# Antibody recognition of the RQC P-site tRNA stabilizing factor

The target was the RQC P-site tRNA stabilizing factor from Acidithiobacillaceae.

Target sequence: MRLDLFLKMSRLIKRRSLAKEICDAGCVHINGRVAKAGAEVKAADVLTIDIRERLIRARILRLPQRVEGPEGVVEMLSEVPE

Starting antibody Fv, heavy chain (HC) and light chain (LC), each numbered sequentially: VH: QVQLQESGPGLVKPSETLSLTCTVSGGSISSSKDIWGWIRQPPGKGLEWIGSILYTGRTYYNPSLKSRVTISVDTSKNQFSLKMNSMTAADTAVYYCARGESLDSDDIFPWGPPPFAYWGQGTLVTVSS VL: QSALTQPPSVSGAPGQRVAISCTGSSADIGESQPVHWYQQLPRTAPKLLIYGSNKRPSGVPDRFSGSQSGTSASLVITGLQPEDEADYFCQSHDLNIRYRVFGTGTKVTVL

A model of the two together, with the target as the first chain:
């Protein structure tokens, strides 16, 4: 599944056009590597979304077949302060 | 309920470094949904965002100030701080700390930066030769 | 540094309607950059008045409303009250540089 589509389908980012802009601006990482909107995602991948003065880390549990989530689609990860 | 209080010197000499601390009470600074910001307002003028910090230490800076600004967080003290080097008379302003809070419960990742829903009372910093 | 453009002042009599514009570039205001509004009473800290272009936080009267179209946002005060005399600032976020941008500010005077 494309990263921008996954972000919309999982309800992490409400609009696909915004998801594409955020990805293409380099604000999303898959497993620590910066990713563009067309990058492929799979279960167990860890996403980091760093934009708009907000940071989210999430592990993909499954790929949604309809717009659903984020509960049950991702596991939210916390980050301990260094 | 959440309260923010700025502390630091009210007078700074030209070329010296401003150091301010914001103490957060009535809530935890360690929140993944919140952003902690510094904003200033020269007397009789508008608001200027200086920068913001997440509890993890991730910072965001105004590009025009970035070269002389450092924002830090101490989660054990429930505080975040501003340092601004090379102060000049143009830096005389009221300095505010603020909490950006996600107010839209329908999204985990809202459309824009969190609005600054809570503000400190502000502290006047005068740069005088 | 860019700022969002607001009229320096607007005025109205009690009970009247006033509108405050906030304009910027497409990088400052657009579909992906909602606008927040702050009210600043004399010698006080700013207070959040409108968020997400058109939403009111709890405790803000419904005579305050916001909207956004194209590269412009608007704050409208209906039924103007003497206590609405304050400075009003819009705020957006540039998507490309992650930079918060405040408007130039508008003083509302109640006649």

All complexes were modeled, and all binding outcomes are predictions rather than measurements.

## Candidate 1: LC S32L

LC S32, in CDR-L1, hydrogen-bonded through its backbone to target R52. With leucine there, predicted binding was comparable to that of the starting design, which was retained. Leucine kept the bond and reached target L18, but HC F109 lost contact with target I49, possibly offsetting the gain.

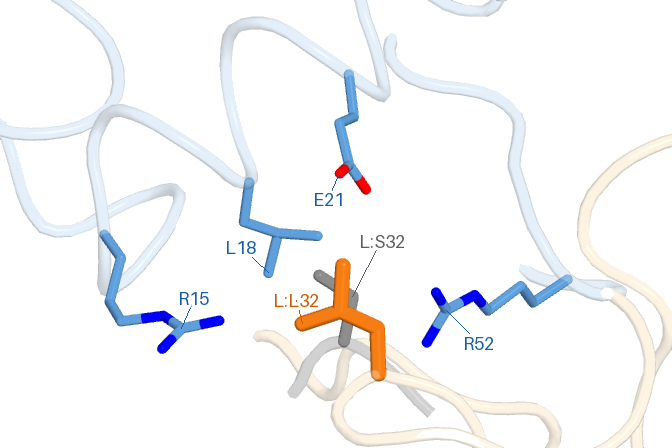
LC S32L with target R15, L18, E21 and R52, showing the old side chain in gray, the new in orange and the target in blue. Each close-up shows one of several predicted models, with close polar atoms joined by dashes; the text goes by what most predictions agree on, which may be fewer bonds.

## Candidate 2: HC Y60K

HC Y60, in CDR-H2, hydrogen-bonded to target D50 and rested against E53. After the edit, predicted affinity fell below that of the starting design. The complex could not be modeled reliably. Lysine offers a complementary charge, but probably could not replace a rigid ring that both presents a hydroxyl and provides a packing surface.

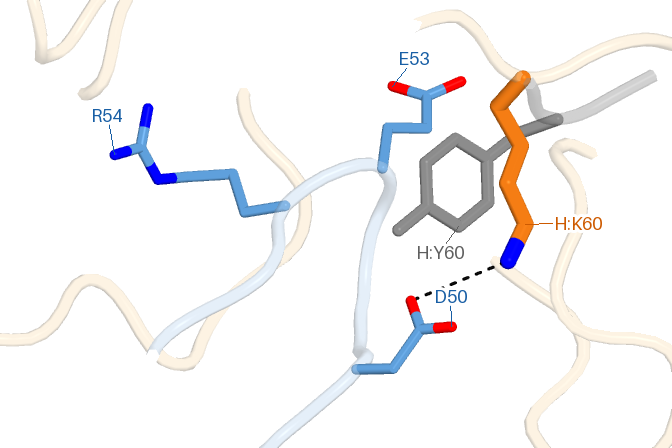
HC Y60K with target D50, E53 and R54.

## Candidate 3: HC G112W

HC G112, in CDR-H3, grazed target R52. Judged against the starting design, the variant's modeled hold was neither firmer nor looser. Tryptophan also only grazed R52, so its bulk apparently added little useful surface. The edit was dropped.

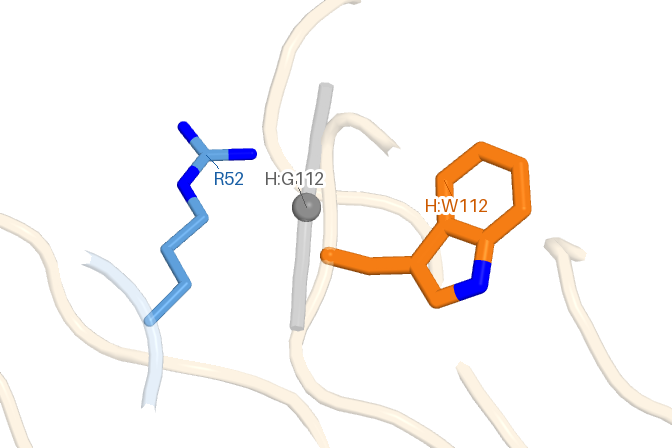
HC G112W with target R52.

## Candidate 4: HC P113L/LC Y99R

HC P113, in CDR-H3, brushed target R52 and E53, while LC Y99, in CDR-L3, had no persistent contact. The pair improved predicted binding and became the best design so far.

HC L113 settled against target R52, whose aliphatic stem can suit a leucine. LC R99 made no lasting contact. Elsewhere, hydrogen bonds appeared from HC T56 to target E79 and from LC R98 to the target G26 backbone. Neither edit was tested alone, so the credit cannot be divided.

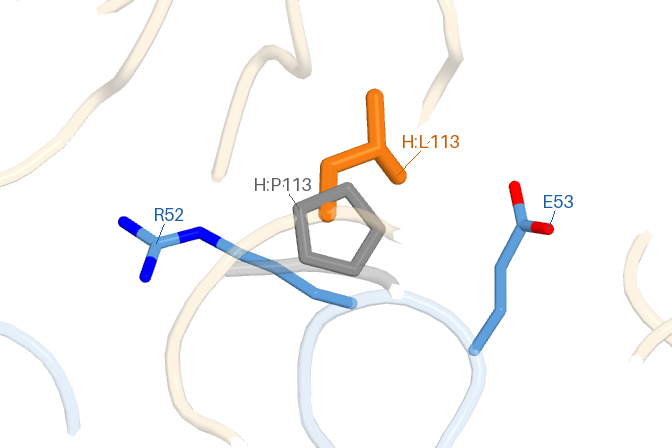
HC P113L with target R52 and E53.

## Candidate 5: HC L54N/LC R100N

HC L54, in CDR-H2, lightly contacted target E53, R54 and E79. LC R100, in CDR-L3, lay against target E53 and formed a salt bridge with it. With both edits, binding was expected to be poorer, and they were discarded. No dependable pose emerged. Removing the charge partner of E53 was a plausible cause, although this pair could not establish it.

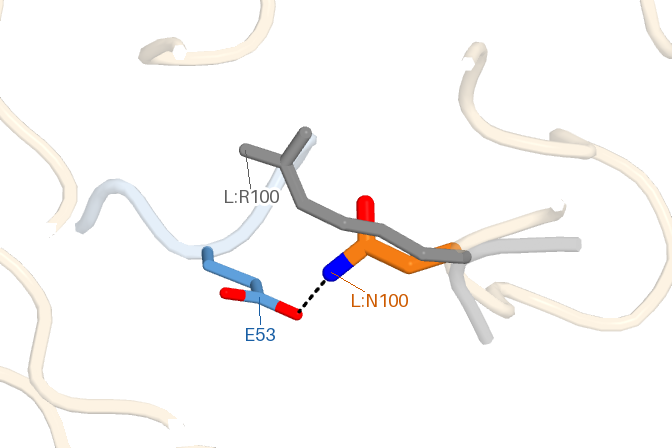
LC R100N with target E53.

## Candidate 6: HC S52V/F109L

HC S52, in CDR-H2, hydrogen-bonded to target E53, and HC F109, in CDR-H3, leaned on target I56. The edited binder showed parity in predicted affinity with the best design so far and was not kept. Valine, lacking a hydroxyl, made only packing contact with E53, while leucine skimmed target R11, L12 and I56. The pair was tolerated despite these lighter interactions.

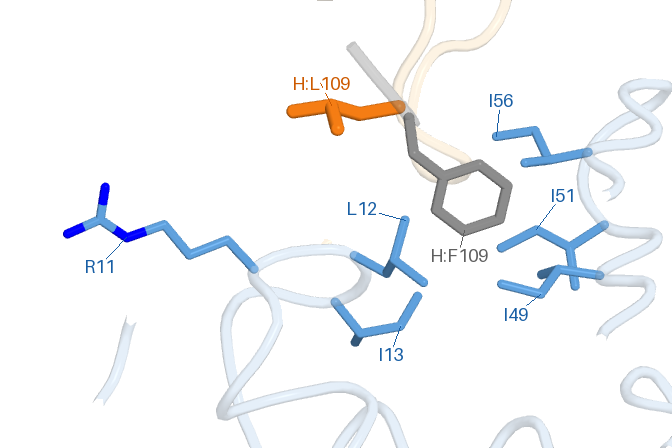
HC F109L with target R11, L12, I13, I49, I51 and I56.

## Candidate 7: HC T56E

HC T56, in CDR-H2, hydrogen-bonded to target E79. The variant's computed grip matched that of the best design so far, and threonine stayed. Glutamate put a negative charge near E79, while HC F109 gained contact with target P70. Any repulsion may have been softened because E79 lies in a loop near the chain's end.

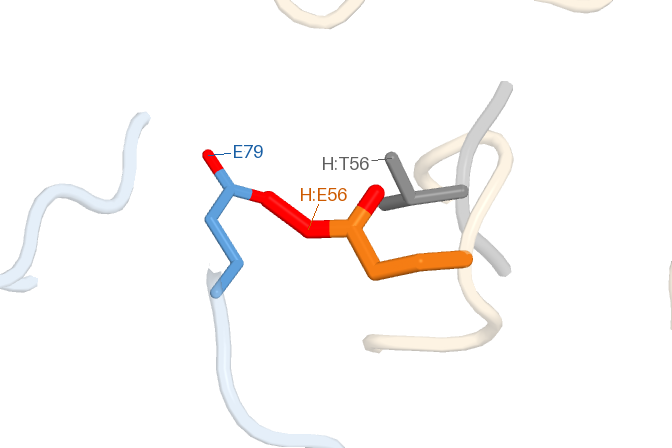
HC T56E with target E79.

## Candidate 8: HC P110Y

HC P110, in CDR-H3, made glancing contact with target R54. The edit did essentially nothing to predicted binding and was left out. Tyrosine found no stable partner, suggesting that this position did not direct a ring toward the target.

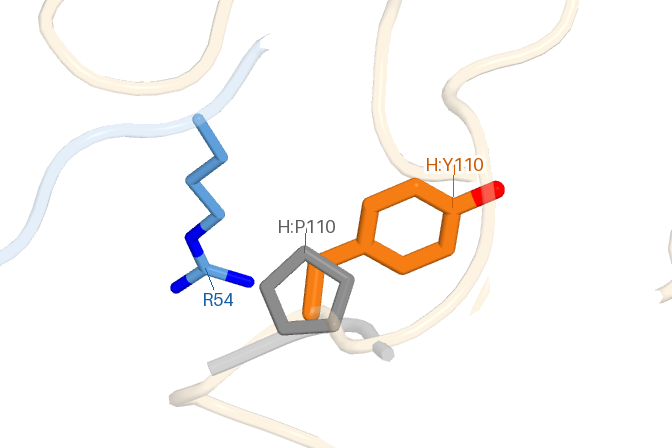
HC P110Y with target R54.

## Candidate 9: HC D34Y/L113K

HC D34, in CDR-H1, lay at the fringe of target R54, and HC L113 rested on target R52. With these edits, predicted binding was far poorer, and both were rejected. The pose was uncertain. The pair removed a negative charge near one arginine and added a positive charge near another, so either edit could have been costly.

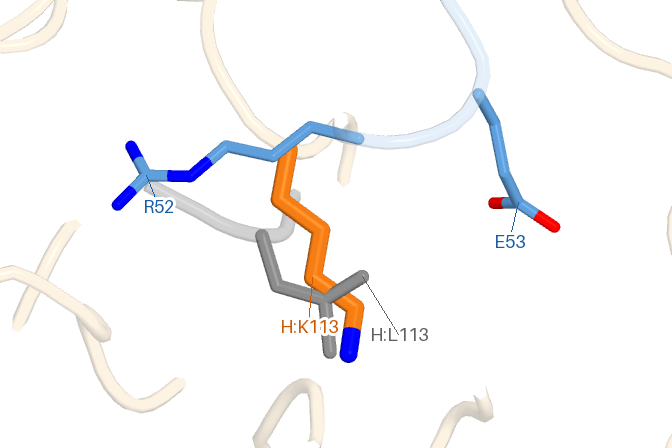
HC L113K with target R52 and E53.

## Candidate 10: HC R58K

HC R58, in CDR-H2, formed a salt bridge with target D50. After the edit, predicted affinity was level with the best design so far, which kept its arginine. Lysine preserved the bridge, suggesting that either cation could serve.

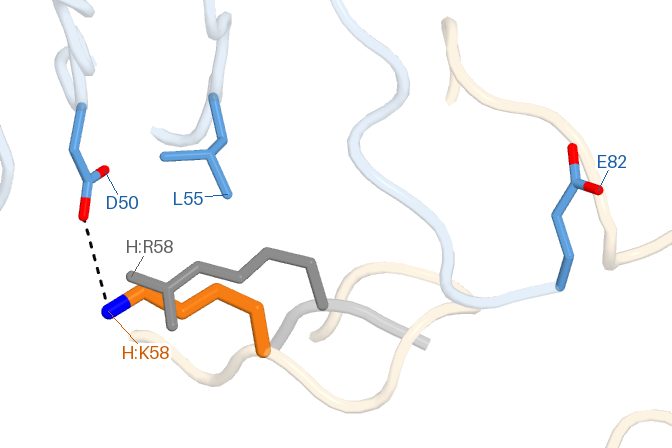
HC R58K with target D50, L55 and E82.

## Candidate 11: HC L54N/F109L/LC N96S/I97M

HC L54 brushed target E53, R54 and E79, and HC F109 contacted target I56. In CDR-L3, LC N96 grazed target A25, while LC I97 had no regular partner. This variant's modeled hold was firmer, making it the best design so far.

HC N54 hydrogen-bonded to the target E53 backbone, which a leucine side chain cannot do, and HC L109 nestled against hydrophobic target L12 and I13. HC Y55 gained a bond to the target L55 backbone, while HC T56 lost its bond to E79. The edited LC residues remained peripheral. The HC changes offered the more visible explanation, but no edit was isolated.

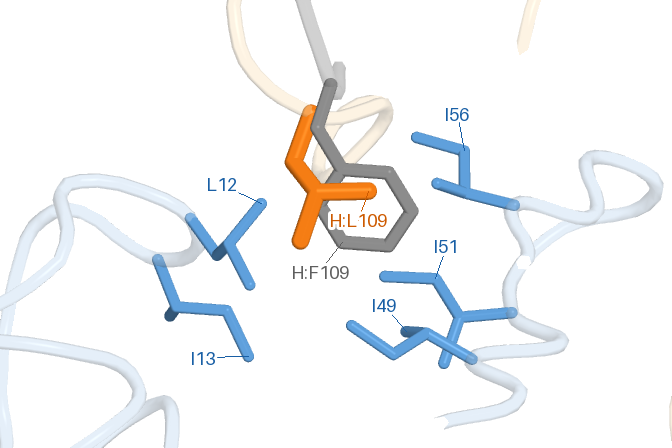
HC F109L with target L12, I13, I49, I51 and I56.

## Candidate 12: LC H93K

LC H93, in CDR-L3, lay against target R52. The edit sharply reduced predicted binding and was rejected. Lysine only skimmed target I51, R52 and E53, and several HC contacts disappeared, including the Y55 bond. A flexible cation was probably a poor substitute for a compact, largely neutral ring beside arginine.

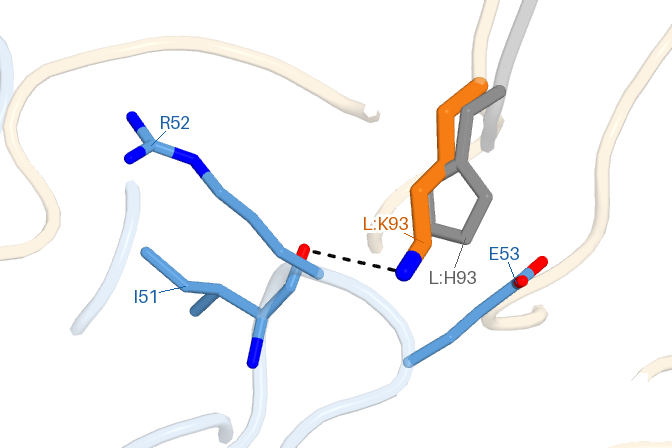
LC H93K with target I51, R52 and E53.

## Candidate 13: LC S32L

LC S32 now hydrogen-bonded to target E21 as well as making its backbone bond to R52. With leucine, binding was predicted to be better, and this became the best design so far.

Leucine retained the backbone bond and covered L18, E21 and I22 on a target helix. HC D106 gained a salt bridge to target R52, and HC I108 a backbone bond to target K14, while CDR-H2 contacts rearranged. The same edit had been neutral in candidate 1, so the intervening edits probably let leucine engage the helix more fully.

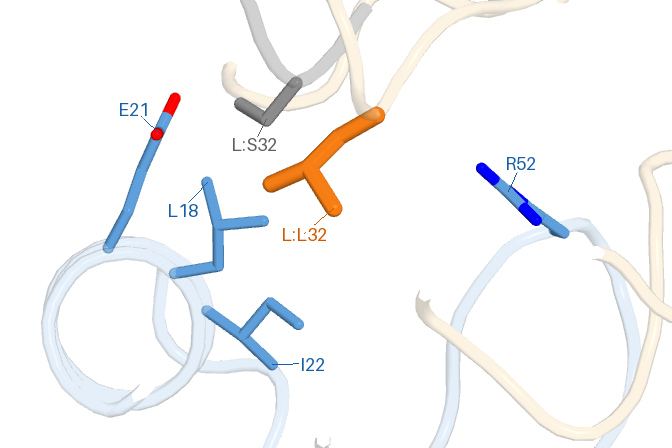
LC S32L with target L18, E21, I22 and R52.

## Candidate 14: LC H93K

LC H93 now made only light contact with target R52 and E53. After the edit, the binder showed a large loss in predicted affinity, and histidine stayed. Lysine pressed against R52, bringing like charges together. The pose shifted, losing the HC D106 salt bridge and the HC I108 contacts with target K14 and L18. As in candidate 12, a cation seemed ill suited here.

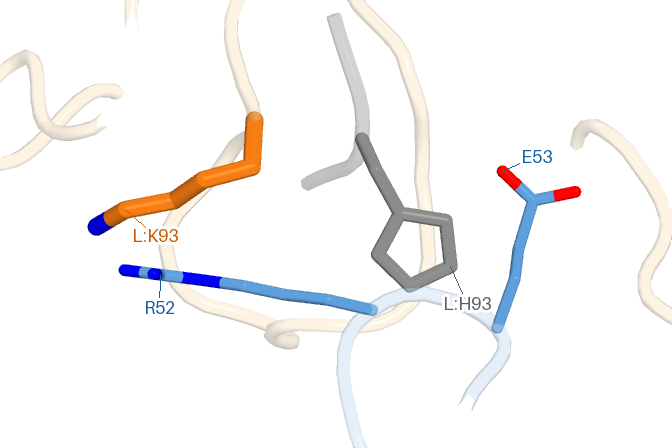
LC H93K with target R52 and E53.

## Candidate 15: HC S102Y

HC S102, in CDR-H3, just reached target R54. The variant's computed hold was firmer than that of the best design so far, which it replaced.

Tyrosine lay against target E53 and R54 and hydrogen-bonded to the E53 backbone. Its length and polar tip probably let it fill space that serine left open. HC N54 switched its bond from target E79 to the E53 backbone, and HC Y55 bonded to target R54. The gain came despite HC K33 approaching the like charge of R54.

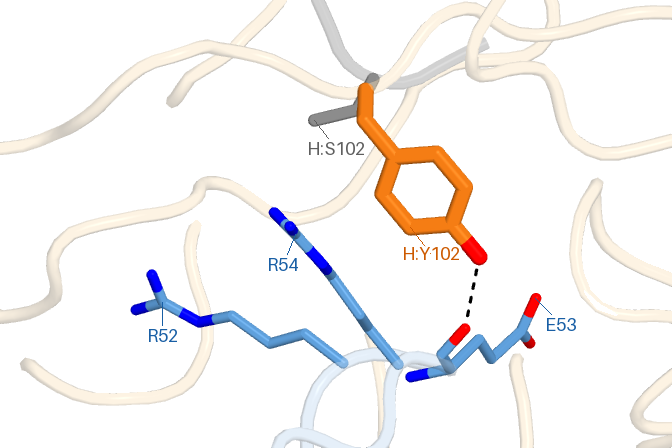
HC S102Y with target R52, E53 and R54.

## Candidate 16: LC R100N

LC R100 still lay against target E53 and formed its salt bridge. The edit greatly reduced predicted binding and was discarded. Asparagine hydrogen-bonded to E53, but CDR-H3 lost contacts with target K14 and L18. A short, neutral donor apparently could not replace arginine's charge and reach, supporting the suspicion raised by candidate 5.

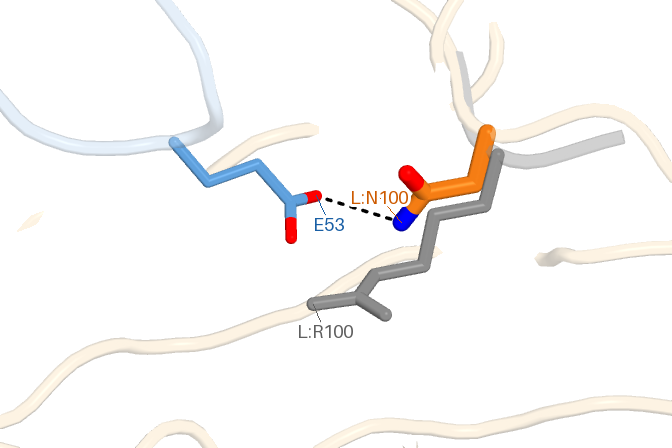
LC R100N with target E53.

## Candidate 17: HC I108L/LC L95G

HC I108, in CDR-H3, shared a backbone hydrogen bond with target K14 and contacted L18. LC L95, in CDR-L3, covered target E21, A25 and I51. With both edits, binding was expected to be far poorer, and neither was kept.

HC L108 merely grazed K14, LC G95 had no lasting contact, and CDR-L1 lost packing against target L18 and E21. Both edits probably loosened coverage of the helix, but their shares remained unknown.

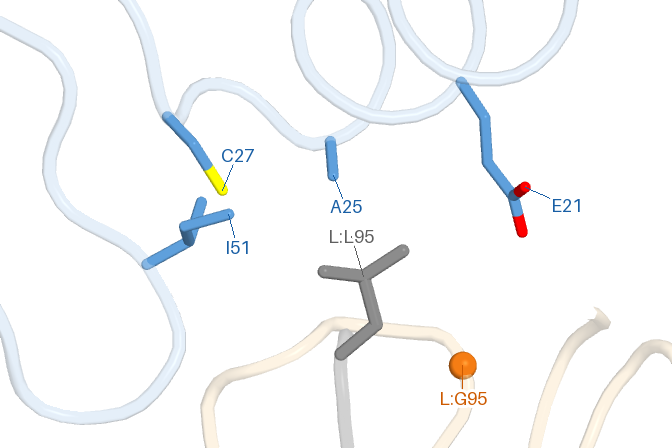
LC L95G with target E21, A25, C27 and I51.

## The final design

Candidate 15 was the best overall, with a confidently modeled interface and far better predicted binding than the start. It carried HC L54N/S102Y/F109L/P113L and LC S32L/N96S/I97M/Y99R.

Final sequence: VH: QVQLQESGPGLVKPSETLSLTCTVSGGSISSSKDIWGWIRQPPGKGLEWIGSINYTGRTYYNPSLKSRVTISVDTSKNQFSLKMNSMTAADTAVYYCARGEYLDSDDILPWGLPPFAYWGQGTLVTVSS VL: QSALTQPPSVSGAPGQRVAISCTGSSADIGELQPVHWYQQLPRTAPKLLIYGSNKRPSGVPDRFSGSQSGTSASLVITGLQPEDEADYFCQSHDLSMRRRVFGTGTKVTVL

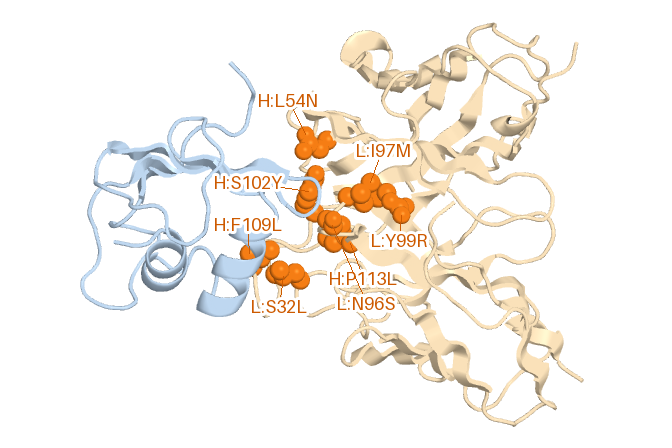
The final complex, with the target in pale blue, the binder in pale orange and side chains differing from the start as orange spheres.

## What the target wanted from a binder

The predictions favored close coverage of target D50 through R54. Target D50 was met by a cation at HC 58 and tyrosine at HC 60. Target E53 was best served by arginine at LC 100 and tyrosine at HC 102, with HC N54 bonding to its backbone. Target R52 accepted leucine at HC 113, a salt bridge from HC D106 and a compact histidine nearby at LC 93.

On the target helix spanning L18 to A25, the models favored aliphatic side chains: LC L32, LC L95 and HC I108. HC L109 and W111 covered the hydrophobic patch around target I13, I49, I51 and I56, although W111 was never varied.

The predictions disfavored lysine at LC 93 or HC 60 and asparagine at LC 100. The paired edits also cautioned against adding positive charge near target R52 or thinning the helix contacts. Large rings at HC 110 and 112 brought no predicted benefit; added bulk helped where it reached a complementary surface, as at LC 32 and HC 102.